# A nanobody against the ribosomal silencing factor RsfS

The binder covers a patch of β-strands on RsfS from Succinivibrionaceae, along with neighbouring loops and a helical edge. This surface mixes aromatic and aliphatic side chains with exposed acids. All structures and binding changes here are computational predictions, unconfirmed by measurement.

Target sequence: MTNQAIIENITSAIEDIKGRDISVIDVRETSDVADYYMICTGTSTRHTTAIAEKVSESLHRSGIRTYGIEGEKSGDWVLLDAGSVILHVMIPQARDDYQLEKLYTA

Starting nanobody: EVQLVESGGGLVQAGGSLGLSCSASGLTNPIIFMGWYRQAPGKQREFVARIGEGGGARYADTVKGRFTISRDNAKNTVYLQMNSLKPEDTAVYYCSSTDILGLQYWGQGTLVTVSS

Predicted structure:
Amino acid sequence: MTNQAIIENITSAIEDIKGRDISVIDVRETSDVADYYMICTGTSTRHTTAIAEKVSESLHRSGIRTYGIEGEKSGDWVLLDAGSVILHVMIPQARDDYQLEKLYTA
Amino acid sequence: EVQLVESGGGLVQAGGSLGLSCSASGLTNPIIFMGWYRQAPGKQREFVARIGEGGGARYADTVKGRFTISRDNAKNTVYLQMNSLKPEDTAVYYCSSTDILGLQYWGQGTLVTVSS
């Protein structure tokens, strides 16, 4: 499965459940962990968790393997490991506090 | 400052087993992944395994079924149990941690030599 296909699947799933402010960051030159980071905003800790679960289900239906969801207990920052693509789902405060895009868009 | 310290490397005969461990200290941000990479002489460093805080593990195809990664979150320690070792597994094994910002930290490496 190509990175583009994975990114498109994740984007669609986020949009279907009303996730906001989707960013896609190419980290191939700066990270050994993944090829892309994706970031989106959920409106509440329950919504961030729901976004991650919806995305995980959508990837599974498409035959794309995932390796776990982290951060579900708090929901402020939920992470889905899709292997070559890492999805970060954050409430607005967490997204403002960490500003991951700035770290990788220099 | 962040420090990762590996231990457990050594010489082992083919078919044998070896356990590696790695402790992290000085962490300033939450850690999302801990893992292992390896580098044989004259080759590029390659991924071996990683594990998230929740226990989800990913393995390189070359080690699946033979290696097991585990993690003690309270101790910030990651383990790699290596079974059914082959001469091709000979390498310096590096511990890595990845924080929530995506920054990677590396240990000094521990040599594993598998003799035929």

Numbering is sequential along each chain. Every candidate mutates the current lead, initially the starting nanobody, and is compared with it.

## 1. Ala57 to Thr

Think of Ala57 to Thr as neutral for predicted binding. Either side chain at this CDR2 position only grazes target Tyr67, so the added hydroxyl seems to have little to do. Ala stays.

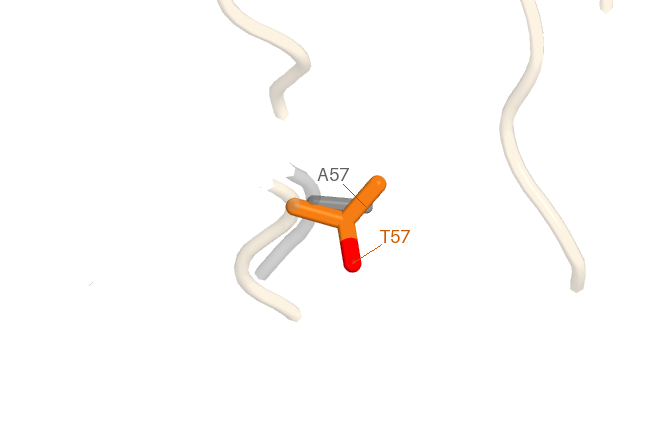
Ala57 to Thr, with the old side chain gray and the new one orange; target residues, blue in these close-ups, are too distant to appear. Dashes in these pictures mark polar contacts in a single prediction; the discussion ignores those that don't recur across predictions.

## 2. Gly52 to Tyr

Gly52 to Tyr probably makes a worse binder. The CDR2 glycine just brushes target Glu70, and the mutant cannot be placed confidently. A large ring may not fit here.

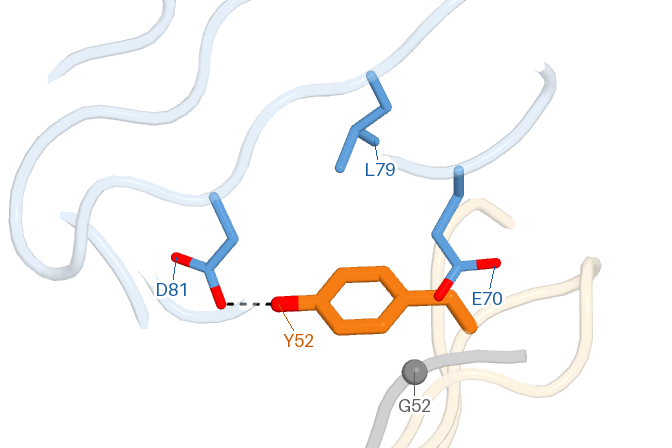
Gly52 to Tyr near target Glu70, Leu79 and Asp81.

## 3. Arg50 to His

Arg50 to His appears detrimental to predicted binding. In CDR2, Arg50 forms a salt bridge with target Asp81 and hydrogen-bonds to the backbone of target Val33 and Gly83. The mutant has no reliable pose; shorter, mostly uncharged histidine presumably cannot sustain that network.

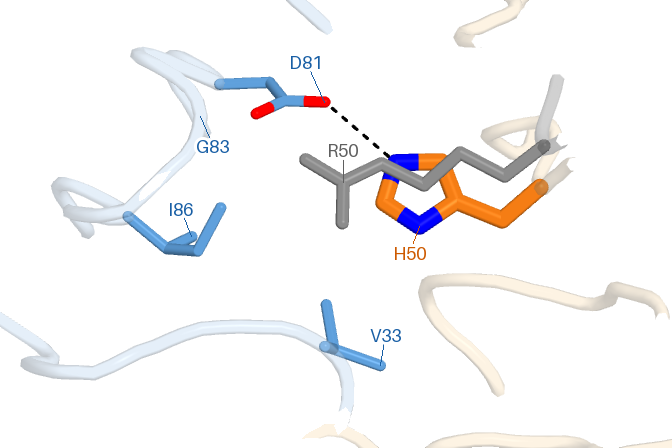
Arg50 to His near target Val33, Asp81, Gly83 and Ile86.

## 4. Ile32 to Leu and Arg50 to His

The variant with Ile32 to Leu and Arg50 to His is predicted to be weaker than the current lead. Ile32 in CDR1 rests against target Leu79, but the double mutant's placement is uncertain. Since His50 is unfavorable alone, the leucine's effect is unknown.

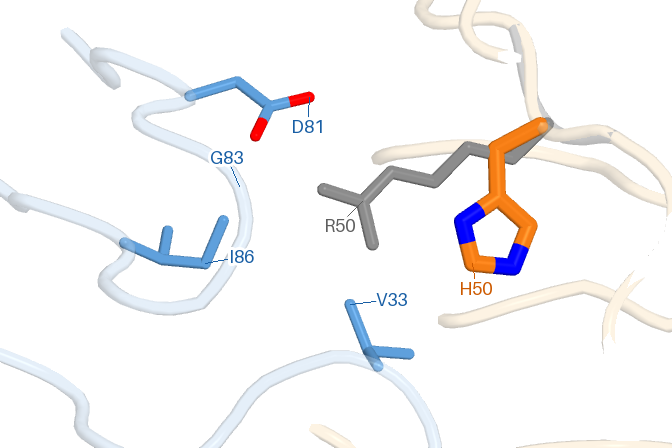
Arg50 to His, overlaid on the earlier design's pose, near target Val33, Asp81, Gly83 and Ile86.

## 5. Ile32 to Arg and Gly52 to Val

Carrying Ile32 to Arg and Gly52 to Val, the nanobody is expected to bind worse, and no dependable pose emerges. Charge beside target Leu79 or a branched side chain near target Glu70 could be responsible; this pairing cannot separate them.

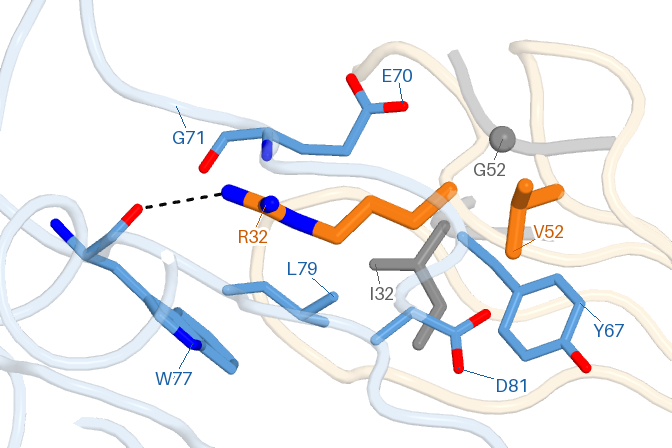
Ile32 to Arg and Gly52 to Val near target Tyr67, Glu70, Trp77, Leu79 and Asp81.

## 6. Phe33 to Tyr

Think of Phe33 to Tyr as a predicted downgrade. This CDR1 ring nestles against target Val33, Asp81 and Ile86. With tyrosine the pose is unresolved, perhaps because the hydroxyl is crowded or costly to bury.

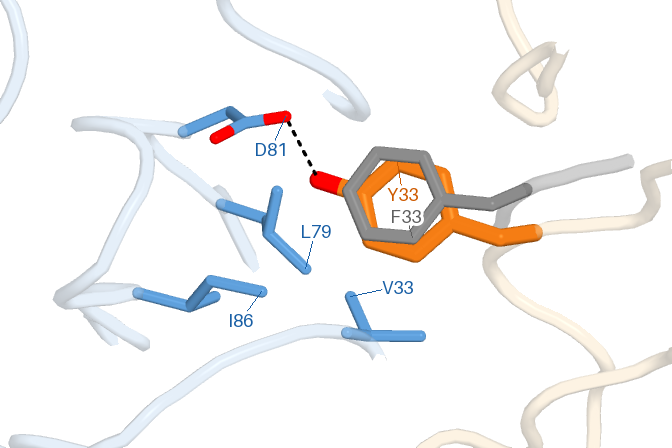
Phe33 to Tyr near target Val33, Leu79, Asp81 and Ile86.

## 7. Arg58 to Gly

Arg58 to Gly likely weakens predicted binding. The long CDR2 side chain lies against target Tyr67 and Gly83. Glycine removes that surface and may loosen the backbone, which could explain the lack of a convincing pose.

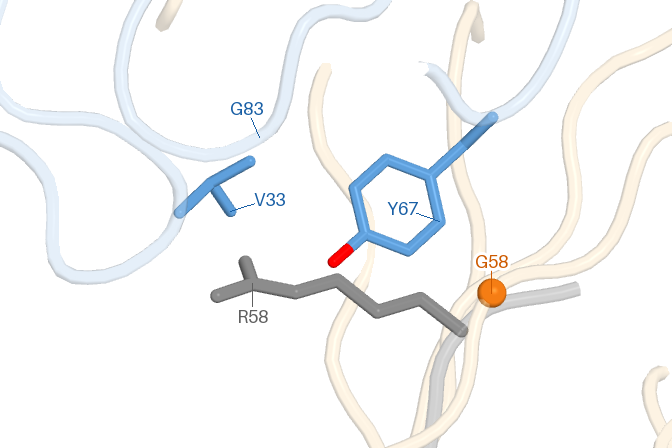
Arg58 to Gly near target Val33, Tyr67 and Gly83.

## 8. Ile100 to Ser

Ile100 to Ser appears to harm computed binding. Ile100 in CDR3 leans on target Trp77, whereas the mutant finds no clear placement. Small, polar serine probably covers too little of the indole ring.

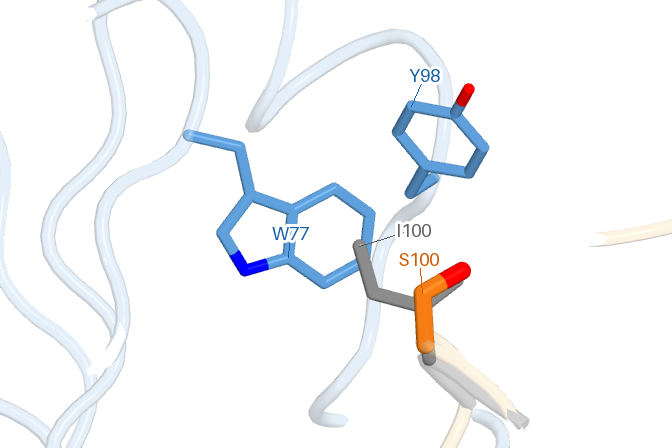
Ile100 to Ser near target Trp77 and Tyr98.

## 9. Ile100 to Gly

The Ile100 to Gly variant is also a weaker binder by prediction, again without a trustworthy pose. Together with serine, it suggests that target Trp77 needs a substantial side chain against it.

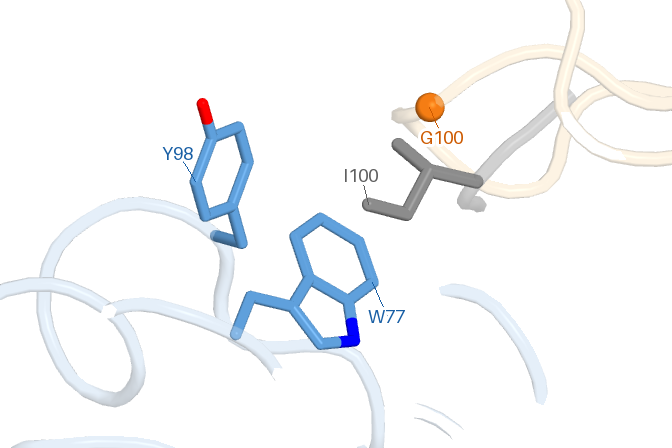
Ile100 to Gly near target Trp77 and Tyr98.

## 10. Phe33 to Asn

With Phe33 to Asn, the nanobody is predicted to bind worse, and its placement is doubtful. A small amide seems a poor substitute for a ring against target Val33 and Ile86. Both replacements tried here add polarity, and neither matches phenylalanine.

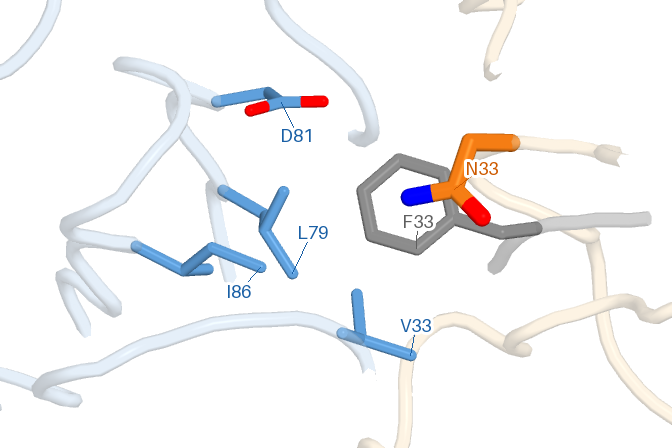
Phe33 to Asn near target Val33, Leu79, Asp81 and Ile86.

## 11. Ile100 to Arg

Think of Ile100 to Arg as a large predicted upgrade. Arginine keeps the packing against target Trp77 and adds a hydrogen bond to that residue's backbone. Its long chain plausibly supplies the coverage that serine and glycine lack, while its tip offers donors that isoleucine does not. This candidate becomes the lead.

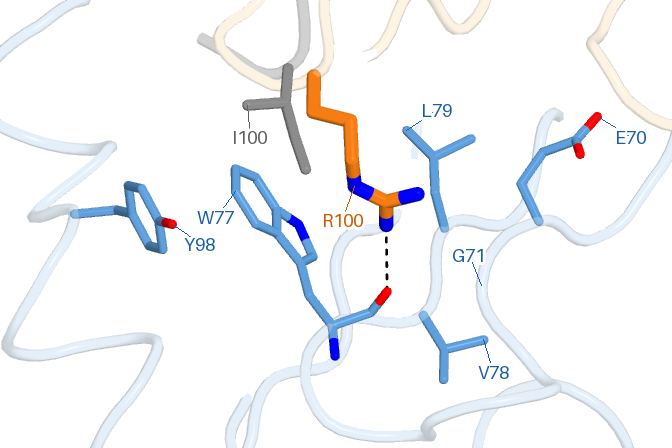
Ile100 to Arg near target Glu70, Gly71, Trp77, Leu79 and Tyr98.

## 12. Gly102 to Leu

Gly102 to Leu probably makes a far better binder. In the current lead, this CDR3 glycine makes a backbone hydrogen bond to target Tyr104. Leucine instead settles against target Tyr37, Leu79, Ile86 and His88, apparently filling a largely hydrophobic space that glycine leaves open. A potentially repulsive approach between binder Lys64 and target Arg65 also disappears. Leu102 joins Arg100 in the lead.

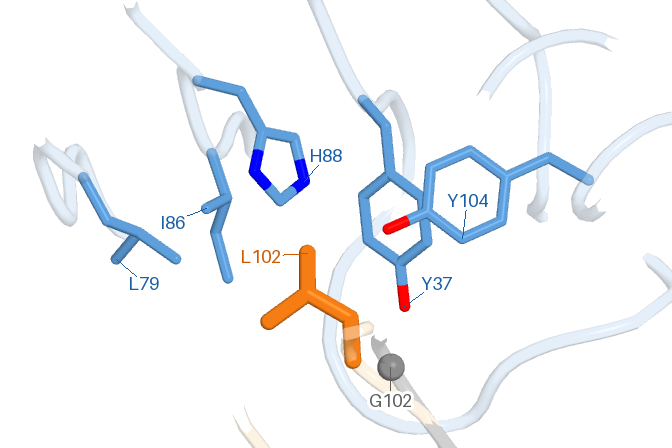
Gly102 to Leu near target Tyr37, Leu79, Ile86, His88 and Tyr104.

## 13. Arg50 to Leu and Gly54 to Arg

Combining Arg50 to Leu with Gly54 to Arg appears severely detrimental to predicted binding, leaving no credible pose. Leucine cannot form the salt bridge to target Asp81, while arginine adds bulk where the CDR2 glycine now only skims target Glu70. Losing Arg50 is a plausible cause, but neither mutation is isolated.

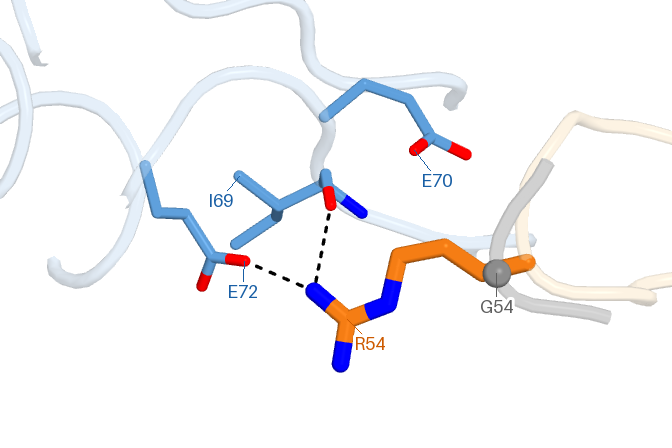
Gly54 to Arg near target Ile69, Glu70 and Glu72.

## 14. Asn29 to Ser and Gly54 to Ser

The variant with Asn29 to Ser and Gly54 to Ser is a stronger predicted binder than the current lead. Position 29 in CDR1 has no lasting target contact before or after. Ser54 hydrogen-bonds to target Glu70 through both backbone and side chain, a natural pairing for an acid. Meanwhile, binder Thr98 loses contact with target Val33, and binder Leu101 with target Tyr98. The contacts point toward Ser54, but credit remains with the pair, and both are carried forward.

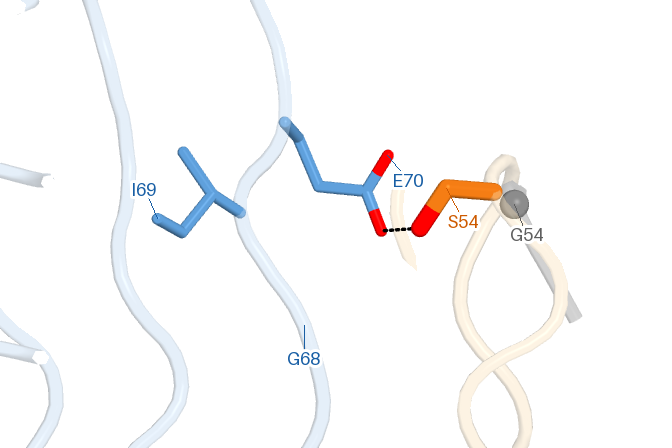
Gly54 to Ser near target Gly68, Ile69 and Glu70.

## 15. Gly52 to Ser

Carrying Gly52 to Ser, the nanobody is expected to bind about like the current lead. Serine turns a glancing contact with target Glu70 into a hydrogen bond, and binder Leu101 regains target Tyr98. These contacts do not explain the flat result, though a small residue seems tolerated here. Gly stays.

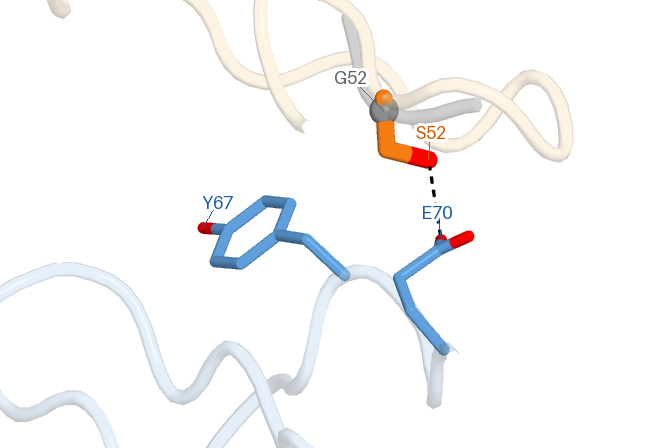
Gly52 to Ser near target Tyr67 and Glu70.

## 16. Arg50 to Ser

Think of Arg50 to Ser as a large predicted downgrade. Serine holds no persistent contact, giving up the salt bridge to target Asp81 and the backbone bonds to target Val33 and Gly83. Binder Arg58 picks up the Val33 backbone and binder Leu101 touches target Tyr98, but these apparently cannot compensate.

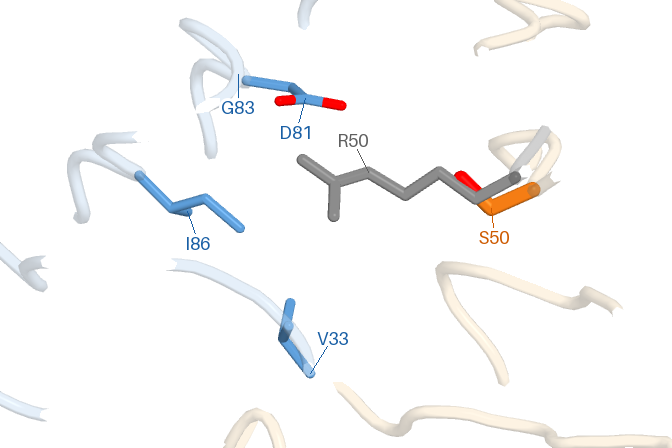
Arg50 to Ser near target Val33, Asp81, Gly83 and Ile86.

## 17. Arg50 to Lys

Arg50 to Lys probably makes a worse binder. Lysine preserves the salt bridge to target Asp81 but loses the backbone hydrogen bonds to target Val33 and Gly83. Charge alone seems insufficient: arginine's broad guanidinium group can serve several acceptors at once. Arg50 stays.

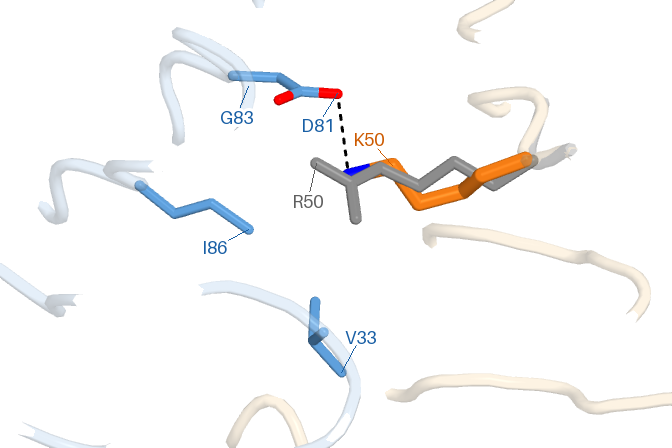
Arg50 to Lys near target Val33, Asp81, Gly83 and Ile86.

## The resulting design

Candidate 14 is the best overall, carrying Asn29 to Ser, Gly54 to Ser, Ile100 to Arg and Gly102 to Leu. It is predicted to bind far better than the start, with a confidently modelled interface.

Final nanobody: EVQLVESGGGLVQAGGSLGLSCSASGLTSPIIFMGWYRQAPGKQREFVARIGESGGARYADTVKGRFTISRDNAKNTVYLQMNSLKPEDTAVYYCSSTDRLLLQYWGQGTLVTVSS

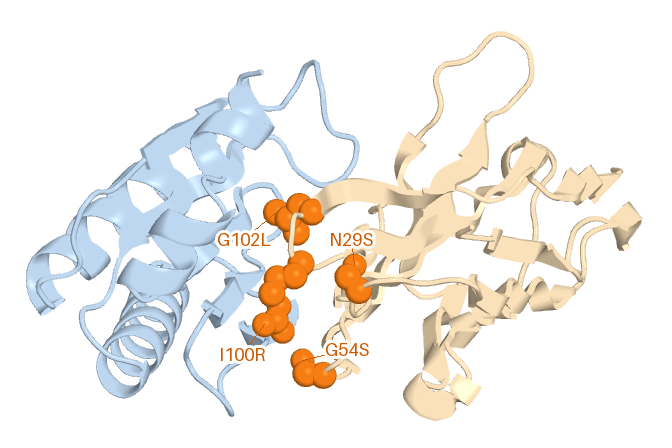
The final complex, with the target pale blue, the binder pale orange and mutated side chains as orange spheres.

## What this target wants

The predictions favor substantial CDR3 side chains: Leu102 against target Tyr37, Ile86 and His88, and Arg100 against target Trp77. Arg100's hydrogen bond to the target backbone is absent from the final model, so packing is its more consistent feature.

They also favor arginine specifically at binder position 50, bridging target Asp81 and nearby backbone. Binder Phe33 supplies a nonpolar ring against target Val33, Leu79 and Ile86, and binder Arg58 covers target Tyr67 and Gly83. Near target Glu70, small residues suit binder positions 52 and 54, although Ser54's benefit is seen only alongside Ser29.

Binder Tyr37, Arg45 and Trp106 in the framework engage target Asp32, and binder Leu101 contacts target Trp77, Leu103 and Tyr104; these positions remain untested.

The predictions argue against replacing binder Arg50, even with lysine, adding polarity at 33, putting a bulky ring at 52, or stripping back the side chains at 58 and 100.